# Mutating an antibody Fv against YPT35

The starting design was an antibody Fv modelled against the endosomal/vacuolar adapter protein YPT35 from Sordariomycetes. All structures and outcomes described here were model predictions, not experimental results.

Target sequence: MNIRKRYSEFDEFRRRLVQTFPGFEAAVPALPAKSVISKFRPRFLEKRRAGLQYFLNCIMLNPEFSGSPVLKDFLFN

Starting Fv: VH: EVQLQQSGTVLARPGTSVKMSCKASGYTFTRYYMHWVKQRPGQGLEWIGSIYPRSGRINYKQKFKGKAKLTAVTSASTAYMEVNSLTNEDSAVYYCTRFDVKKGFDYWGQGTLVTVSA VL: DIQMTQTTSSLSASLGDRVTIGCRASQDMIIIFNWYQQKPDGAVRLLIYYISNLASGVPSRFSGSGSGTHFSLTISNLEQEDIGTYFCHQQGINLSTFGSGTKLEIK

Modelled complex:
């Protein structure tokens, strides 16, 4: 799956997910660091992309989140 | 501290069934998949299937559909697996293991030895 | 279904050696790739998760790497306690697969 989402969209998605599933915040991974302006190195961007992929994979594997409207909206809208 | 305590050794005759247990403690039982894994003597680990105790959702490896039956009793924090129509090929150690989406199989039971002989 | 292949079934090495164990996936569709260690007494533990992250309590002489369909586990400075069988593993959305295992012995 090729996800074309900005960091700010991931940040909003994470917030909505925690709001939608109170008591499950511990199952929601942290997002990678948001230092965009000061560092445009390819390695920093690769680490950030990998961290966002890990975040999304954990959400998709969790049965509480995987079929939810919040996730479907994020993935397809 | 997370623990998975499995039921004891079973000696069984061909054609019968065995039901084994995996009692969980130290975490919220209903919020993690429980997986089951088979290991025949001298062989590798073979995934059987999984159950999500909160919803009762079950996934089986195809070869174990109809052979293994996974259940869970949430009030007792215990997962069960029943293996039917036992043959010598069912003689194995059976493990339960918890699945954490952040890491994978992070805690394992000690295993239940099942020996099927005439 | 994804098959996980460990072509080396048994490996004999000396204390202090650097050992590498390989694993191949039949498809590039793995969500989580892990390594598990089984001790001679049968106890199984998570060793490395998400390709290269050490599980809690695992010594730093263990490392994992790989991408796509090729993965490896490396043990630097082999110790007696490292005797056991090492399994690679993949987790997809609904299904899970172990490799056949690599038995490590100290000669």
């Amino acid at each position: 799956m090729n996800i074309r989402k900005r960091y700010s969209e991931f940040d909003e998605f994470r917030r909505r997910l925690v709001q939608t599933f109170p008591g499950f915040e511990a199952a929601v991974p942290a997002l990678p660091a948001k230092s965009v302006i000061s560092k445009f190195r390819p390695r920093f961007l690769e680490k950030r992309r990998a961290g966002l992929q890990y975040f999304l994979n954990c959400i998709m594997l969790n049965p509480e989140f995987s079929g939810s409207p919040v996730l479907k909206d994020f993935l397809f809208n | 501290e997370v623990q998975l305590q499995q039921s004891g050794t079973v000696l069984a005759r061909p054609g019968t069934s065995v039901k084994m247990s995996c009692k969980a403690s130290g975490y919220t039982f209903t919020r993690y998949y429980m997986h089951w894994v088979k290991q025949r003597p001298g062989q590798g680990l073979e995934w059987i299937g999984s159950i999500y105790p909160r919803s009762g959702r079950i996934n089986y490896k195809q070869k174990f559909k109809g052979k293994a039956k996974l259940t869970a009793v949430t009030s007792a924090s215990t997962a069960y697996m029943e293996v039917n129509s036992l043959t010598n090929e069912d003689s194995a150690v059976y493990y339960c293991t918890r699945f954490d989406v952040k890491k994978g199989f992070d805690y394992w039971g000690q295993g239940t030895l099942v020996t099927v002989s005439a | 279904d994804i098959q996980m292949t460990q072509t080396t079934s048994s490996l004999s090495a000396s204390l202090g050696d650097r050992v590498t164990i390989g694993c191949r996936a039949s498809q590039d569709m793995i969500i989580i790739f892990n390594w598990y260690q089984q001790k001679p007494d049968g106890a199984v533990r998570l060793l490395i998760y998400y390709i290269s992250n050490l599980a809690s309590g695992v010594p730093s002489r263990f490392s994992g790497s790989g991408s796509g369909t090729h993965f490896s586990l490396t043990i630097s400075n082999l110790e007696q306690e490292d005797i056991g069988t090492y399994f690679c593993h993949q987790q997809g959305i609904n299904l899970s697969t172990f490799g056949s295992g690599t038995k490590l012995e100290i000669k």

Numbering ran sequentially along each chain, without an antibody scheme. The light chain lay against a target helix, with light Y50 on target Y54, light I31 on N57 and L61, light I32 on L61, and light I93 on M60. Heavy R31, Y33, Y52 and R54 covered the target loops bearing G23, F24, P63 and E64. From CDR-H3, heavy V101 met target C58, L61 and N62, while heavy K102 reached target A26, A27, P29 and Y54.

## Round 1: heavy Y52H

Heavy Y52H, in CDR-H2, was predicted to diminish binding. The tyrosine had rested against target P63 and E64 and hydrogen-bonded to the glutamate. Histidine may have been too short to do the same, although it could not be placed reliably.

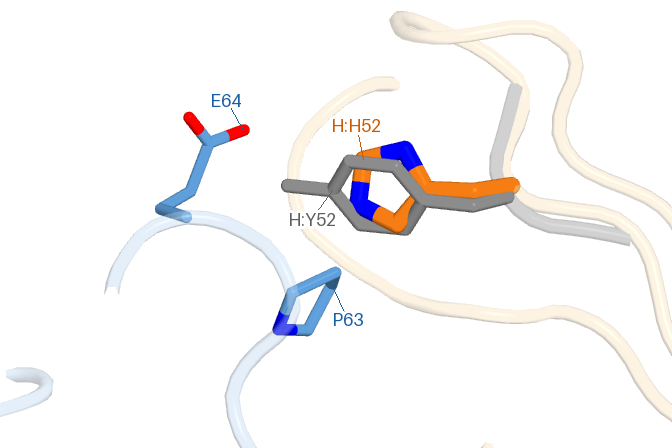
Heavy Y52H overlaid on the baseline pose, with the old side chain gray, the new one orange, and target P63 and E64 blue. Here and below, any dashes link polar atoms that lie close in one sampled model; the description keeps to bonds found in a majority of the models.

## Round 2: light I93F

Light I93F, in CDR-L3, was predicted to be tolerated. Isoleucine had touched target M60, and the ring reached L61 as well. The added nonpolar contact brought no clear benefit, so the baseline stood.

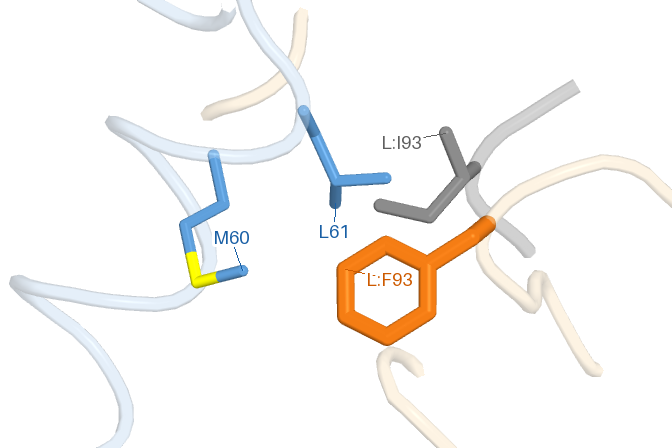
Light I93F beside target M60 and L61.

## Round 3: light G92L

Predicted binding was essentially unchanged by light G92L, which was set aside. Glycine had only grazed target L61, and leucine, for all its bulk, did no more.

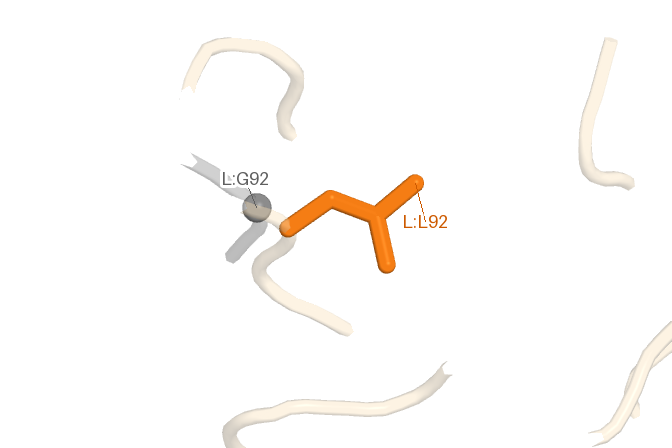
Light G92L, with no target residue near enough to draw.

## Round 4: light I31V

With light I31V in CDR-L1, the Fv was about as likely to bind, by the model. Isoleucine had leaned on target N57 and L61. Valine's placement was uncertain, but a slightly smaller branched side chain apparently sufficed. Isoleucine was retained.

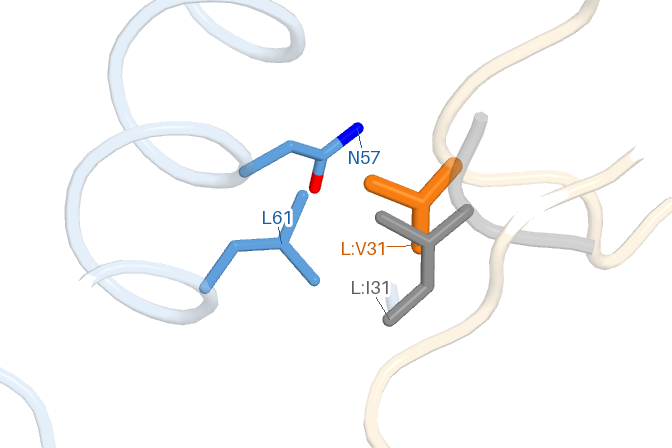
Light I31V near target N57 and L61.

## Round 5: heavy Y52W

Heavy Y52W was inferior to the baseline by the score. Tryptophan is bulkier than tyrosine and lacks the hydroxyl suited to bonding with target E64. Either difference could have mattered, and no dependable pose emerged to distinguish them.

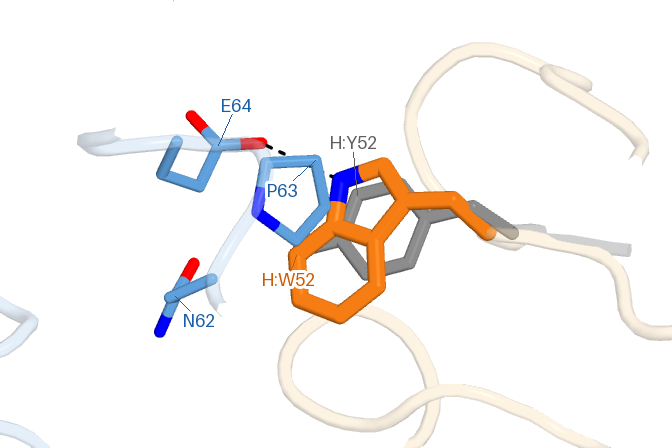
Heavy Y52W with target N62, P63 and E64.

## Round 6: light I32F

Light I32F was predicted to boost binding greatly and entered the baseline. Where isoleucine had met only target L61, phenylalanine lay against both Y54 and L61. Heavy F99 also gained contact with L61, while heavy V101 lost target C58. The larger ring probably covered this nonpolar face of the helix more fully.

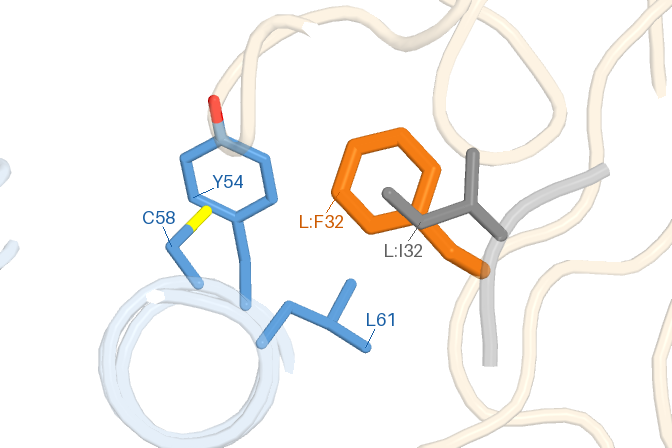
Light I32F among target Y54, C58 and L61.

## Round 7: light G92R

Light G92R left predicted binding about level and was not kept. Like glycine, arginine merely brushed target L61, suggesting a position at the margin of the site. Elsewhere, light F32 picked up target C58 and light I93 let go of M60.

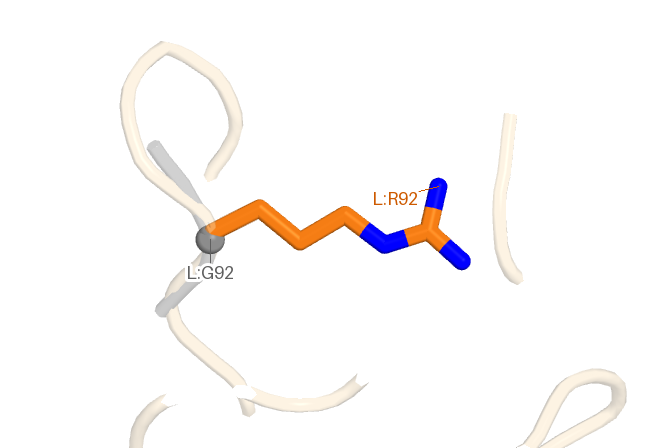
Light G92R, with no target residue within drawing range.

## Round 8: heavy Y52S

Predicted binding was weaker with heavy Y52S. Serine scarcely reached target E64, giving up the tyrosine's hydrogen bond and packing. Its neighbours rearranged: heavy S55 bonded to E64, heavy R57 met target P63, heavy R54 shifted its packing from E64 to target F24, and heavy R31 lost target G23 and F24. The new contacts evidently did not make up for the losses.

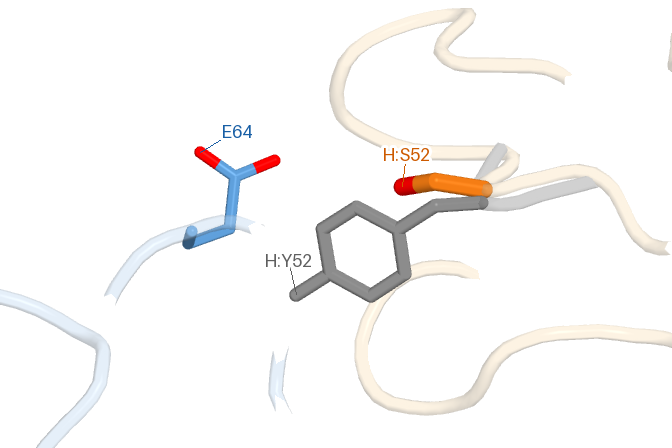
Heavy Y52S by target E64, with the earlier binder laid onto the new pose.

## Round 9: heavy R31G

Heavy R31G, in CDR-H1, was predicted to be tolerated. Arginine had hydrogen-bonded to the backbone of target G23 and rested on F24, whereas glycine made no lasting contact. Those interactions therefore seemed dispensable, though the baseline kept its arginine.

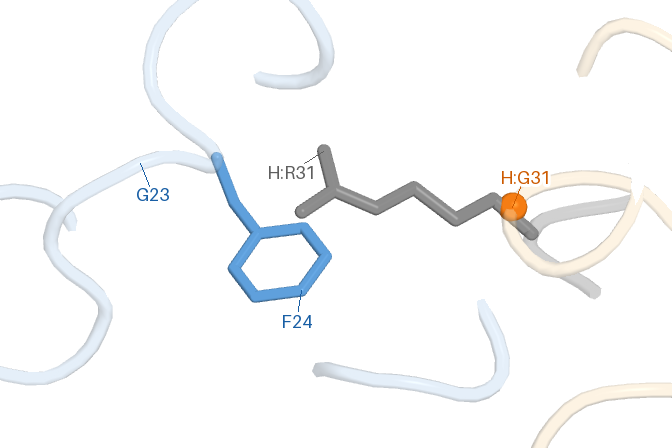
Heavy R31G opposite target G23 and F24.

## Round 10: light I93L

Light I93L was neither superior nor inferior by the score and was not adopted. Leucine touched target M60 just as its isomer had, consistent with a nonpolar contact that was undemanding about shape.

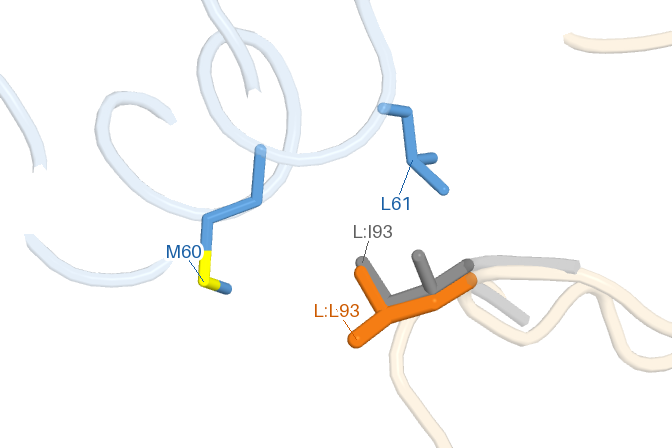
Light I93L alongside target M60 and L61.

## Round 11: heavy K102W

Heavy K102W made the Fv far less likely to bind, by the model. Lysine had run along target A27 and P29, hydrogen-bonding to the backbone of A26, while its own backbone bonded to target Y54. Tryptophan could not be positioned with confidence. A rigid indole was presumably a poor substitute for a slender, flexible chain with a charged tip.

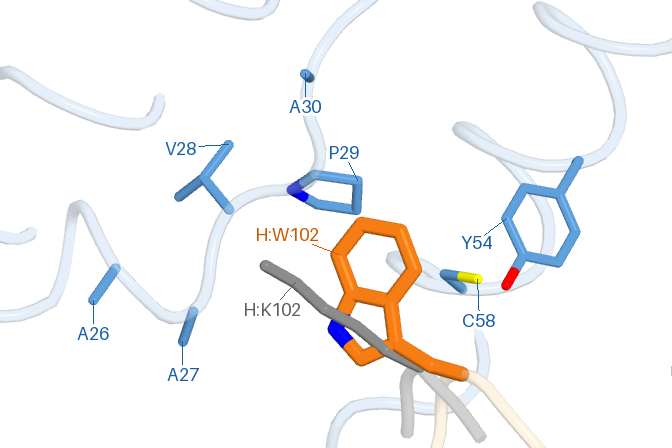
Heavy K102W with target A26 through A30, Y54 and C58.

## Round 12: heavy Y33R

Heavy Y33R, in CDR-H1, was predicted to be advantageous and was carried forward. Arginine lay against target P63, as tyrosine had. Heavy R54 moved its packing from target E64 to F24, and light I93 lost target M60. These shifts did not clearly explain the gain.

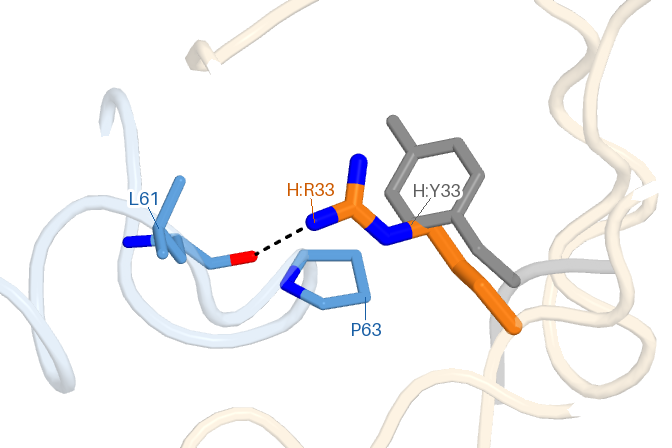
Heavy Y33R near target L61 and P63.

## Round 13: light I31P

Light I31P was predicted to be severely damaging. In the baseline, isoleucine contacted target N57 and L61, and its backbone hydrogen-bonded to N57. Proline lacks an amide hydrogen and restricts the backbone, so it may have broken that bond or distorted the loop, as the tolerated valine need not have done. Its own pose remained unresolved.

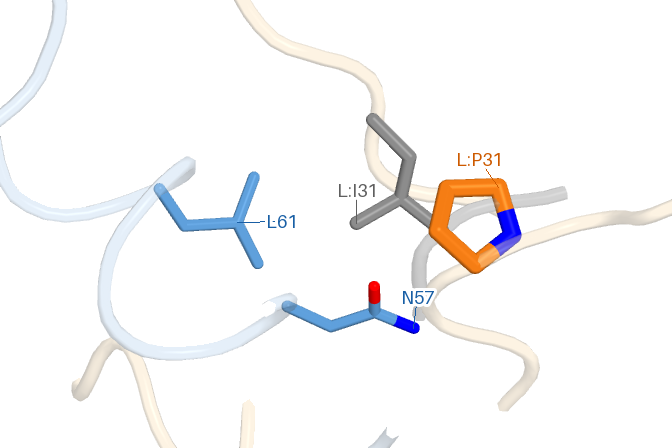
Light I31P superimposed on the baseline pose, with target N57 and L61.

## Round 14: heavy R54Y

Heavy R54Y gave weaker predicted binding. Arginine had formed a salt bridge with target E64 and leaned on F24, while tyrosine simply rested against E64. Losing the charge pair was a likely cause, perhaps compounded by the lost F24 contact.

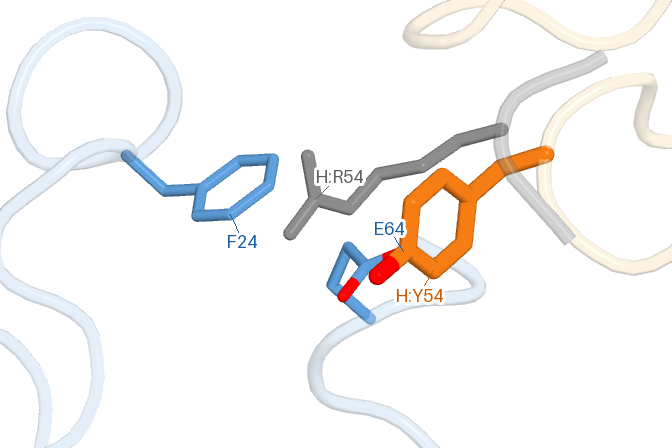
Heavy R54Y with target F24 and E64.

## Round 15: heavy V101N

Predicted binding was stronger with heavy V101N, which joined the baseline. Asparagine preserved valine's contacts with target L61 and N62 and added hydrogen bonds to the backbone of target A27 and C58. Heavy K102 also gained packing against C58, and heavy R31 against target G23. The amide appeared to satisfy backbone groups that a hydrocarbon could not.

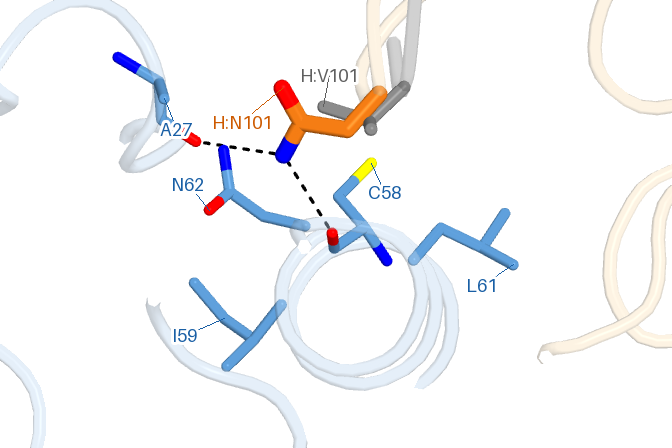
Heavy V101N among target A27, C58, I59, L61 and N62.

## Round 16: heavy N101T

Heavy N101T was predicted to diminish binding. Threonine still touched target L61 and N62, but the bonds to the target backbone disappeared, as did the contact between heavy K102 and target C58. Polarity alone seemed insufficient without the reach and geometry of the amide.

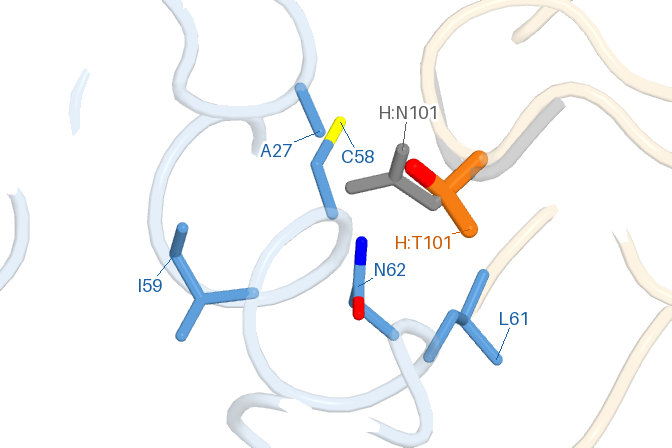
Heavy N101T with target A27, C58, I59, L61 and N62.

## The final design

The best design combined light I32F with heavy Y33R/V101N. By the model, it was far more likely to bind than the starting Fv, and its interface was predicted with confidence.

Final Fv: VH: EVQLQQSGTVLARPGTSVKMSCKASGYTFTRYRMHWVKQRPGQGLEWIGSIYPRSGRINYKQKFKGKAKLTAVTSASTAYMEVNSLTNEDSAVYYCTRFDNKKGFDYWGQGTLVTVSA VL: DIQMTQTTSSLSASLGDRVTIGCRASQDMIIFFNWYQQKPDGAVRLLIYYISNLASGVPSRFSGSGSGTHFSLTISNLEQEDIGTYFCHQQGINLSTFGSGTKLEIK

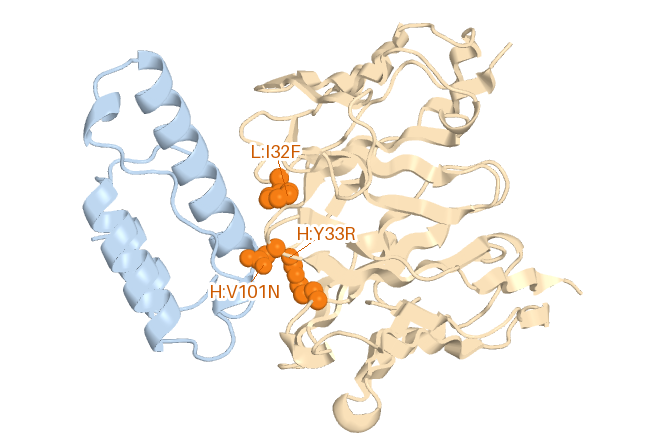
The final complex, with the target pale blue, the binder pale orange and the mutated side chains as orange spheres.

## What the target wanted from a binder

The predictions favored nonpolar cover over target Y54 and L61, above all from phenylalanine at light 32, surrounded by light I31, Y50 and Q91 and heavy F99. In CDR-H3 they favored side chains able to bond to the target backbone: asparagine at heavy 101 for A27 and C58, and lysine at heavy 102 for A26. Around target P63 and E64, they preferred arginine at heavy 33, a hydrogen-bonding tyrosine at heavy 52 and a salt-bridging arginine at heavy 54.

They disfavored tryptophan at heavy 102 and proline at light 31 most sharply. Histidine, tryptophan or serine at heavy 52, tyrosine at heavy 54, and valine or threonine at heavy 101 were also poorer choices. Heavy 31, light 92 and light 93 accepted the mutations tried but offered no predicted gain.